# Designing a minibinder against a DUF1064 protein

The target was a bacterial DUF1064 domain-containing protein.

Target sequence: MNFSKYHAKPVTIDGIRFASQKEGSRYCELKVLARAGKISDLQLQVPFVLSKAHRRTGEKRMTSGKKYVADFVYYDCINKRQVVEDVKGFRTKEYLVKREWMFEKYGIEIHEV

Starting binder sequence: DDLRKFIETGIKLAISYAKKGEVDKAKSTMDKIVKKIDDKDKILFNSLLKELDPDGYYPELYQLAKIYLAQ

Backbone model:
Amino acid sequence: MNFSKYHAKPVTIDGIRFASQKEGSRYCELKVLARAGKISDLQLQVPFVLSKAHRRTGEKRMTSGKKYVADFVYYDCINKRQVVEDVKGFRTKEYLVKREWMFEKYGIEIHEV
Amino acid sequence: DDLRKFIETGIKLAISYAKKGEVDKAKSTMDKIVKKIDDKDKILFNSLLKELDPDGYYPELYQLAKIYLAQ
């Protein structure tokens, strides 16, 4: 049956709902690494502000800000650096803009898995 | 032949890799098991996994196996 080809199949692990099995699988991999002492401080769904809301001259409404939400953030104990991670897939044009924005604003190269 | 022994040996190996933080090898070992068992074997697989990690030290291997078996 090809039911899953047209609908992402969510998975719940440790009471956390992941939108796809691939995200859930990566979470499990990172937990194994954490238990072995290879990474620490694992965080999920971490927002990074790209632009702040503001009011244009002469307008009543604030602009909406822009943010990038990383799937995972953790400390790599071996290389002694923070890693900002996104579970791979072909990305929308919006993601590609945000990826470059993350590098320009924060100097962060997103690790795509 | 000895399906139980195949599964048991594979799970022990995957746990050993996980304890060392060798995630790719642990995953690869689990993939090899999943590819060789059928839906009727899932109960045996889950039982052996629980038996070989009774303290639940590596529940992550159990979740990875569930994800692969659901495919």

All structures and effects on binding described here came from computation, and none from measurement.

## Around the target's Val32

The first variant combined K20M, V23A, Y57L and Q63I, and it scored below the starting design, which remained the reference. Binder Val23, in helix 2, had rested against target Glu29, Val32 and Leu33, while binder Tyr57 lay along target Arg35 and Gln63 met target Ile13. The variant could not be placed reliably on the target. Shrinking Val23 may have weakened a hydrophobic contact, but the edits could not be judged separately.

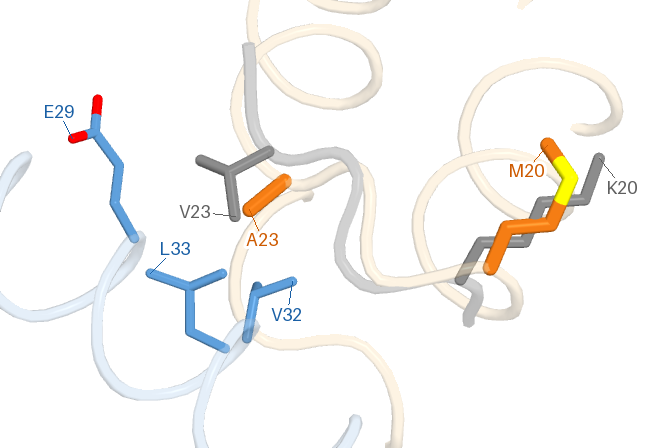
V23A and K20M, overlaid on the reference pose, with target Glu29, Val32 and Leu33; old side chains are gray, new ones orange and target residues blue. Each close-up shows one of several predicted models, with close polar atoms joined by dashes; some don't hold up in repeat predictions, and the text doesn't count them.

E60V with L64N, both in helix 4, was predicted to be damaging. Binder Glu60 had covered target Cys28, Lys31 and Val32 and formed a salt bridge with Lys31, while binder Leu64 lay against target Ser25 and Cys28. No dependable binding mode emerged. Valine gave up the charge, and asparagine put a polar amide on a partly nonpolar surface, so either could have been responsible.

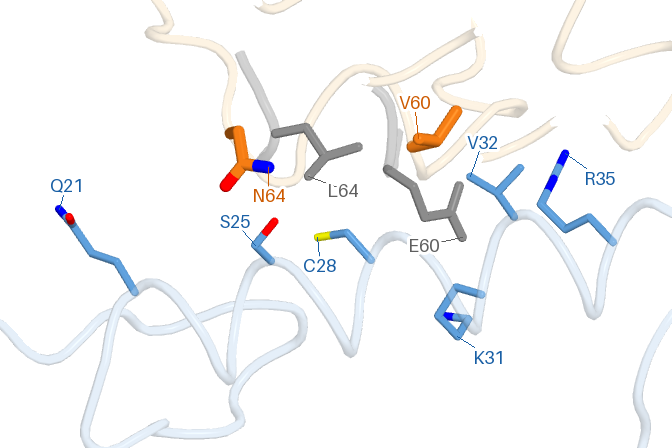
E60V and L64N, overlaid on the reference pose, with target Ser25, Cys28, Lys31 and Val32.

A variant carrying A26L, Y58F, E60P and Q71M scored above the reference and replaced it. Binder Leu26 reached target Val32, which alanine had not steadily done. Pro60 kept the contacts with target Cys28, Lys31 and Val32 without the salt bridge, showing that this charge pair was dispensable here. Phe58 only grazed target Arg35, Met71 had no stable partner, and binder Lys20 gained a backbone hydrogen bond to target Lys38. Better nonpolar coverage of Val32 was a plausible source of the gain, as was proline's suitability for the first turn of a helix.

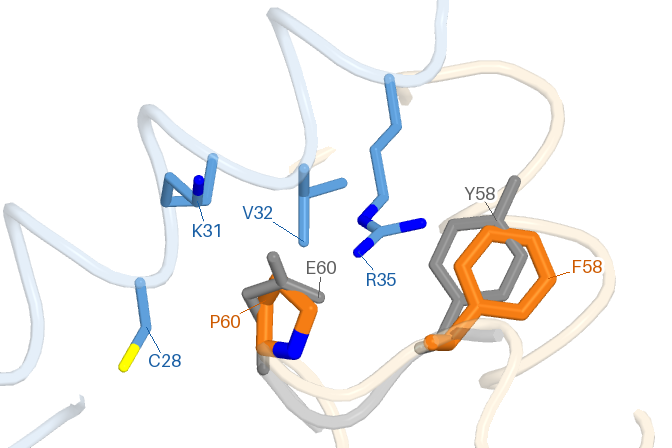
E60P and Y58F with target Cys28, Lys31, Val32 and Arg35.

G21F and K27Y together were predicted to be severely damaging. Binder Gly21 had occupied a loop skimming target Val32, Leu33, Ala36 and Lys38, and binder Lys27 had paired with target Glu29. The variant's position on the target was uncertain. Phenylalanine may have crowded or strained the loop, and tyrosine could not supply the positive charge.

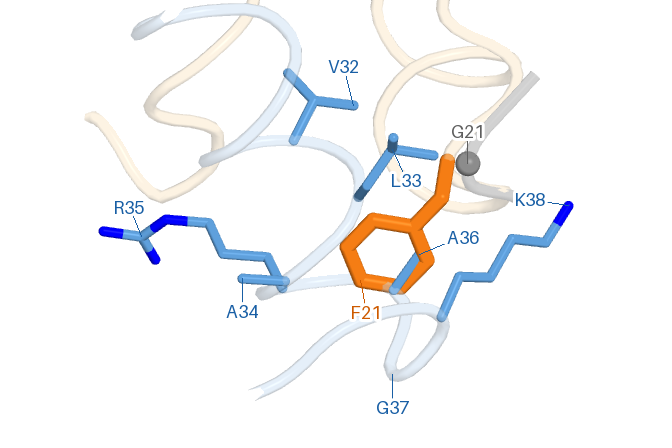
G21F, overlaid on the reference pose, with target Val32, Leu33, Ala36 and Lys38.

The combination of K19L, G21A, Q63E and L64M scored below the reference. Binder Lys19 and Gly21 had lightly brushed the region around target Ala36, while Gln63 and Leu64 met target Ile13, Ser25 and Cys28. Again there was no trustworthy complex to inspect. Glycine permits backbone angles that even alanine disfavors, which might have mattered, although this edit was not isolated.

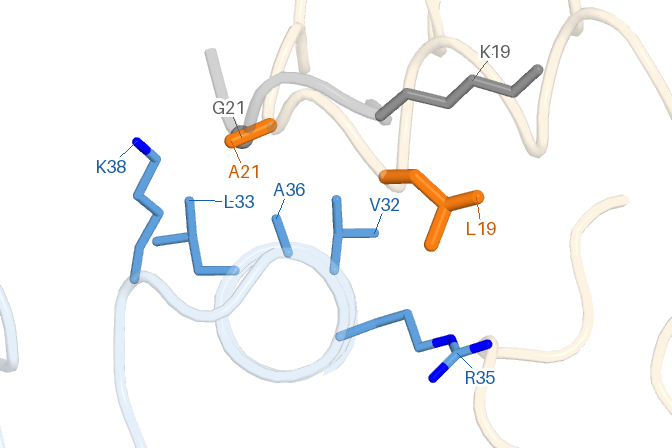
G21A and K19L with target Val32, Leu33, Ala36 and Lys38.

## Along the binder's fourth helix

K27R, L64M and A70S were jointly predicted to be advantageous, and all were carried forward. Binder Arg27 preserved the salt bridge with target Glu29, despite lying near the positive target Arg26. Met64 retained the contact with target Cys28 but not Ser25. Ser70 offered a hydroxyl that alanine lacked and hydrogen-bonded to target Gln21, a likely contribution. L64M had also appeared in the preceding variant, a reminder that a group's outcome need not apply to each member.

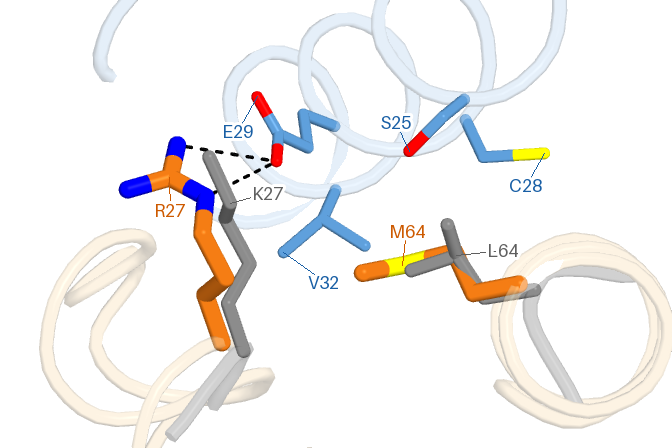
L64M and K27R with target Ser25, Cys28, Glu29 and Val32.

The set Q63L, M64I and S70T was predicted to be tolerated, scoring about level with the reference, which was kept. Binder Leu63 and Ile64 lost their predecessors' hold on target Ile13 and Cys28, Thr70 merely brushed target Gln21, and binder Ile67 left target Gly24. Binder Gly21 gained a backbone hydrogen bond to target Lys38. The contacts did not readily explain why these losses cost so little.

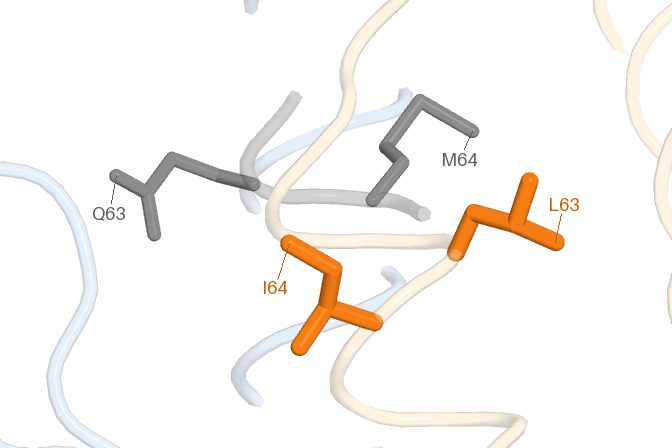
Q63L and M64I, with the reference binder overlaid on the variant's pose and no target residue near enough to draw.

With K19G, P60R, Y68F and S70T, the next variant scored far below the reference. Binder Pro60 had sat against target Lys31 and Val32, and Ser70 had bonded to target Gln21, whereas Lys19 and Tyr68 were marginal contacts. No convincing pose was obtained. Arginine at position 60 would have brought a positive charge close to target Lys31 and Arg35, and glycine could have loosened the binder's first helix.

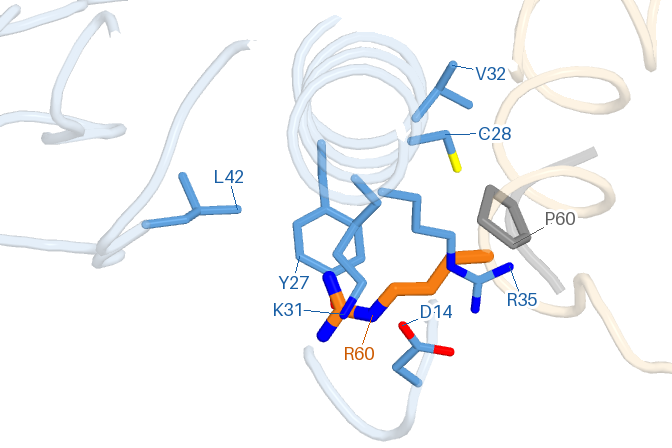
P60R, overlaid on the reference pose, with target Cys28, Lys31, Val32 and Arg35.

The single edit Q63D was predicted to be advantageous and entered the reference. Like glutamine, binder Asp63 lay against target Ile13, but it also approached the similarly charged target Asp14, and the backbone bond from binder Lys20 to target Lys38 disappeared. The gain belonged to this edit, yet the contacts did not account for it. Attraction to the nearby target Lys31 was one possibility.

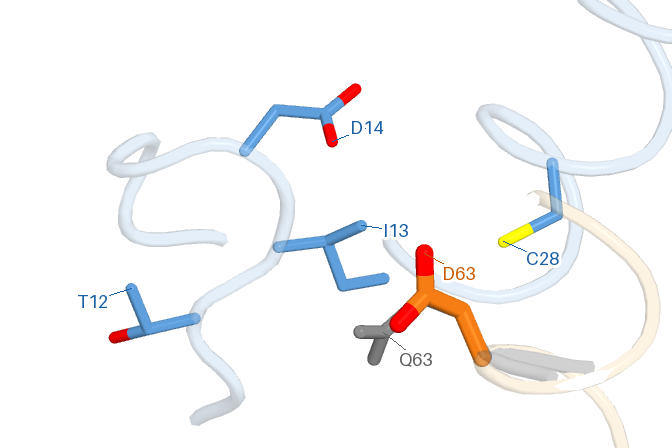
Q63D with target Thr12, Ile13, Asp14 and Cys28.

Y57E, P60W and S70N made a variant that scored far below the reference. Binder Pro60 had nestled among target Cys28, Lys31, Val32 and Arg35, but tryptophan engaged only Val32. Glu57 lost tyrosine's hydrogen bonds and packing with target Arg35, Asn70 lost serine's bond to target Gln21, and binder Met71 also left Gln21. Binder Lys20 regained its bond and Val23 met target Val32, without compensating. The bulky indole may have fitted poorly where a compact ring had served.

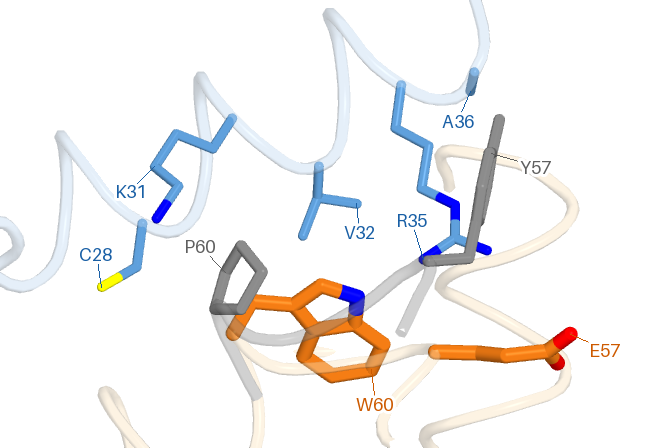
P60W and Y57E with target Cys28, Lys31, Val32, Arg35 and Ala36.

## Around the target's Glu29

The edits K19Y, R27K and Y68V were together predicted to be damaging. Binder Lys27 still formed the salt bridge with target Glu29, and Tyr19 grazed target Ala36 as lysine had. Val68 lost tyrosine's faint contacts with target Ser25 and Glu29, binder Met71 slipped off target Gln21, and the Lys20 backbone bond returned. These modest changes gave no clear explanation, although valine's weak preference for helices might have affected the binder itself.

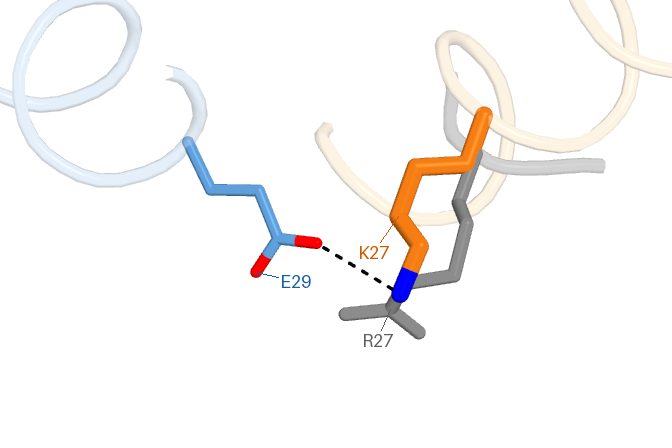
R27K with target Glu29.

K19V paired with R27N also scored below the reference. Binder Asn27 replaced the salt bridge to target Glu29 with a neutral hydrogen bond, while Val19 remained peripheral. Binder Pro60 lost target Cys28 and Met71 lost target Gln21, though Lys20 and Gly21 gained backbone bonds to target Lys38. The result was consistent with Glu29 preferring a positive partner, but K19V could have contributed.

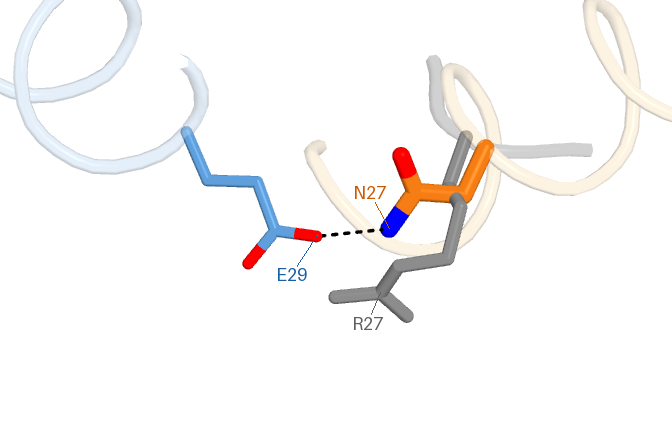
R27N with target Glu29.

Introducing A18R, R27K and M64Q was predicted to be strongly damaging. Binder Ala18 had lain just within reach of target Val32 and Ala36, Arg27 had paired with target Glu29, and Met64 had covered target Cys28. The variant could not be docked with confidence. Since lysine had maintained the salt bridge in other designs, the likelier causes were a bulky charge at position 18 or a polar amide against Cys28.

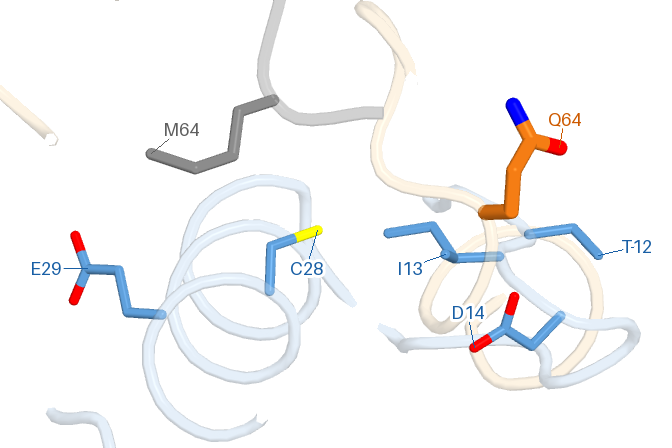
M64Q, overlaid on the reference pose, with target Ile13, Asp14, Cys28 and Glu29.

## Beside the target's Gln21 and Ile13

S70L alone scored below the reference. Binder Ser70 had hydrogen-bonded to target Gln21, whereas leucine, with no polar group on its side chain, made no lasting contact. Binder Asp63 gained contact with target Cys28 and a salt bridge with Lys31, and the Lys20 bond reappeared, but these did not make up the difference. This isolated edit supported a small hydroxyl-bearing residue at position 70.

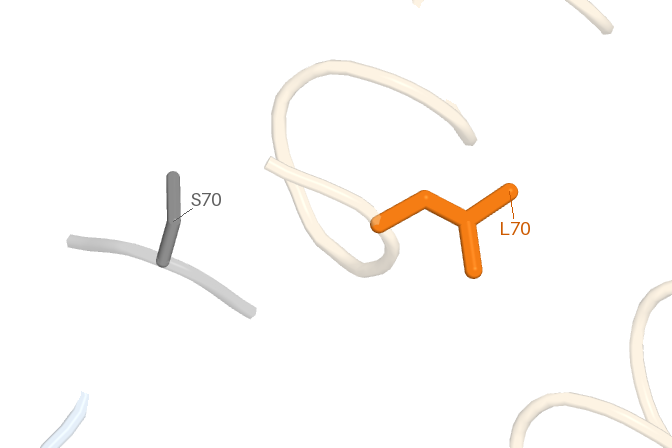
S70L, with the reference binder overlaid on the variant's pose and no target residue near enough to draw.

D63F, also made alone, was predicted to be damaging. Binder Phe63 kept the contact with target Ile13 and removed the negative charge beside target Asp14, and the Lys20 bond formed again. These apparently favorable changes did not explain the decline. Aspartate had now outscored both glutamine and phenylalanine, suggesting that its small size or its charge mattered more than hydrophobic contact with Ile13.

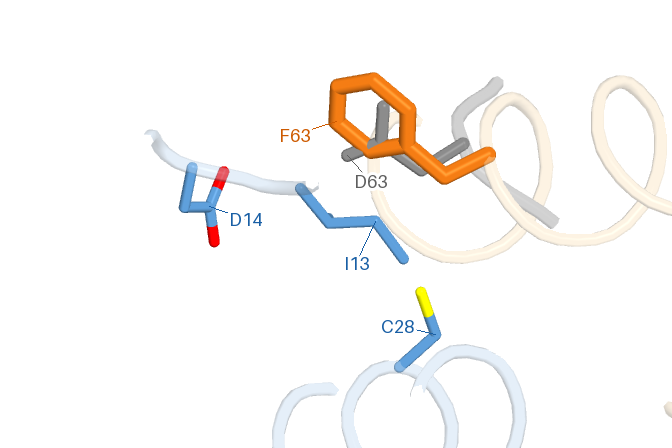
D63F with target Ile13, Asp14 and Cys28.

## The target's Arg35 and the periphery

A variant with V23Y, R27D and P59W scored far below the reference. Binder Val23 had fitted against target Glu29 and Leu33, Arg27 had paired with Glu29, and Pro59 had touched target Arg35. No reliable arrangement of the chains was found. Aspartate would be expected to repel Glu29, and either large aromatic residue might have obstructed a close approach.

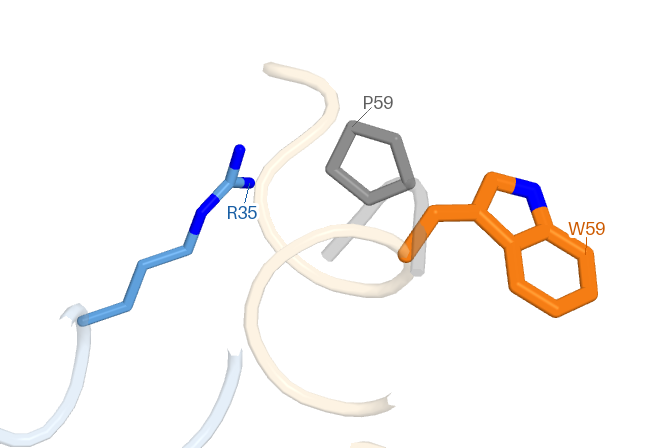
P59W, overlaid on the reference pose, with target Arg35.

A18R, L26V, P60G and M71N were collectively predicted to be highly damaging. Binder Leu26 and Pro60 had both covered target Val32, with Ala18 at its fringe, while Met71 lay against target Gln21. The modelled complex was too uncertain to interpret. Shortening Leu26 and removing the proline ring would have withdrawn nonpolar surface from the same patch, though A18R was again a possible cause.

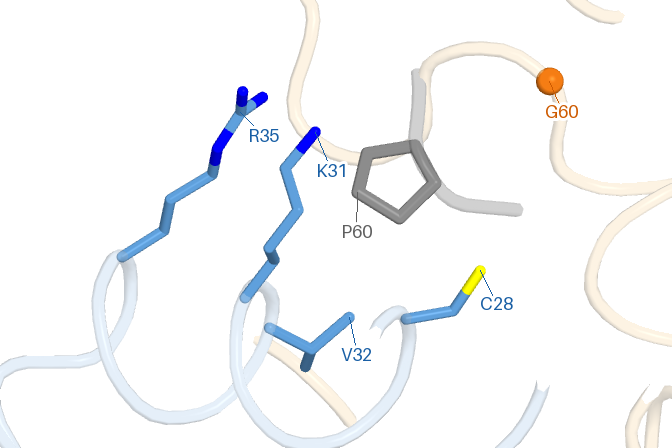
P60G, overlaid on the reference pose, with target Cys28, Lys31, Val32 and Arg35.

Y57E with M71Q scored above the reference, and both edits were kept. Binder Glu57 retained a backbone hydrogen bond to target Arg35 but lost tyrosine's other contacts there. Gln71, the starting residue restored, met target Lys5 in place of Gln21. Binder Lys20 and Gly21 bonded through the backbone to target Lys38, Val23 regained target Val32, and Pro60 lost target Cys28. Glutamate may have suited the positive surroundings of Arg35, and its success here suggested that the earlier decline involving Y57E owed more to P60W or S70N.

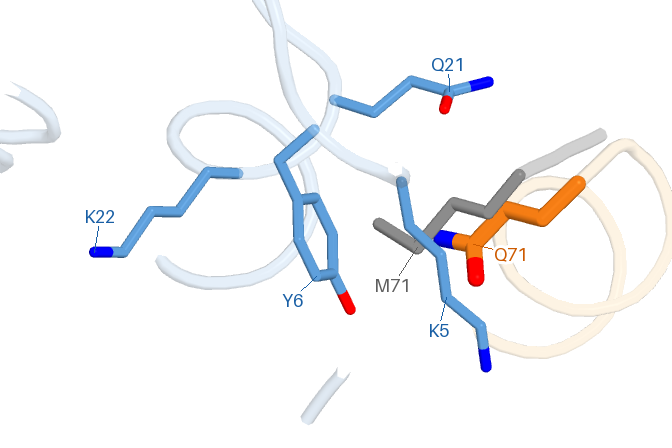
M71Q with target Lys5, Tyr6, Gln21 and Lys22.

D31I, L52N and A65G were together predicted to be advantageous and were adopted. These binder positions, in helices 2, 3 and 4, had no persistent contact with the target before or after. Elsewhere, binder Glu57 formed a salt bridge with target Arg35, Phe58 settled against the same arginine, and Pro60 exchanged Arg35 for Cys28. A salt bridge between binder Asp63 and target Lys31 was lost. The effect was presumably indirect, perhaps a small adjustment of the binder's helices.

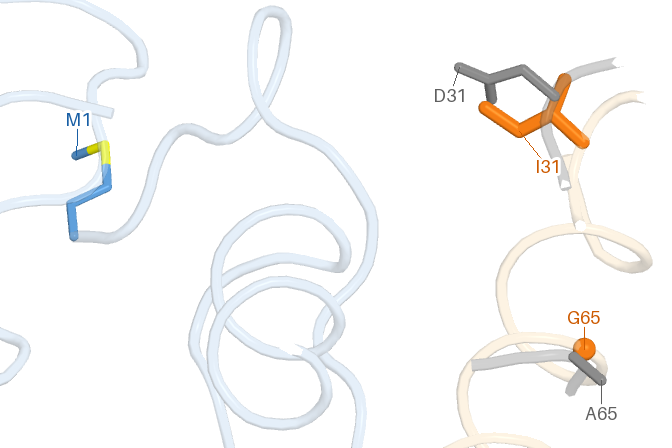
D31I and A65G with target Met1.

## The interface as a whole

That last variant was the best overall. It scored far above the starting design, and its interface was predicted with confidence.

Final binder sequence: DDLRKFIETGIKLAISYAKKGEVDKLRSTMIKIVKKIDDKDKILFNSLLKENDPDGEFPPLYDMGKIYLSQ

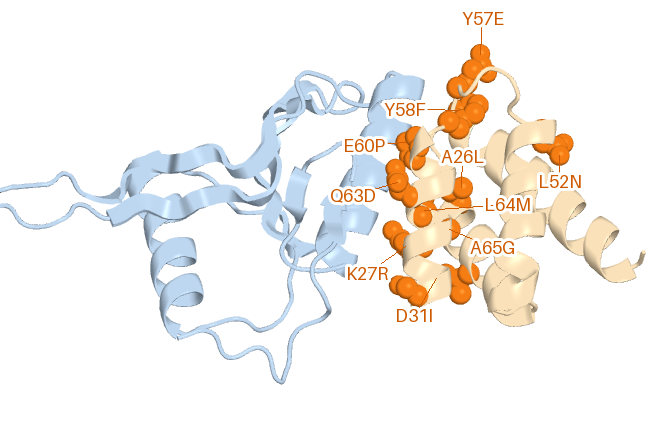
The final complex, with the target in pale blue, the binder in pale orange and side chains that differ from the start as orange spheres.

The predictions favored nonpolar coverage of target Cys28, Val32 and Leu33, supplied by binder Val23, Leu26, Pro60 and Met64. Binder Ile67 extended this surface across target Val11, Gln21, Gly24 and Ser25. Every variant that replaced Pro60 or put a polar amide at position 64 scored lower, although each carried other edits too.

Around this patch, the predictions favored a positive side chain at binder position 27 for target Glu29, and Glu57 with Phe58 for target Arg35. Single edits gave the firmest evidence, supporting Asp63 beside target Ile13 and Ser70 as a hydrogen-bond partner for target Gln21, which binder Gln71 also bonded in the final model. Binder Lys20 and Gly21 held target Lys38 through backbone bonds, though the Lys20 bond also appeared in many poorer variants.

The predictions argued most directly against large hydrophobic residues at binder positions 63 and 70, where Phe63 and Leu70 each lowered the score. More tentatively, they disfavored replacing Gly21, adding bulk at positions 18, 23, 59 or 60, and removing or reversing the positive charge that faced target Glu29.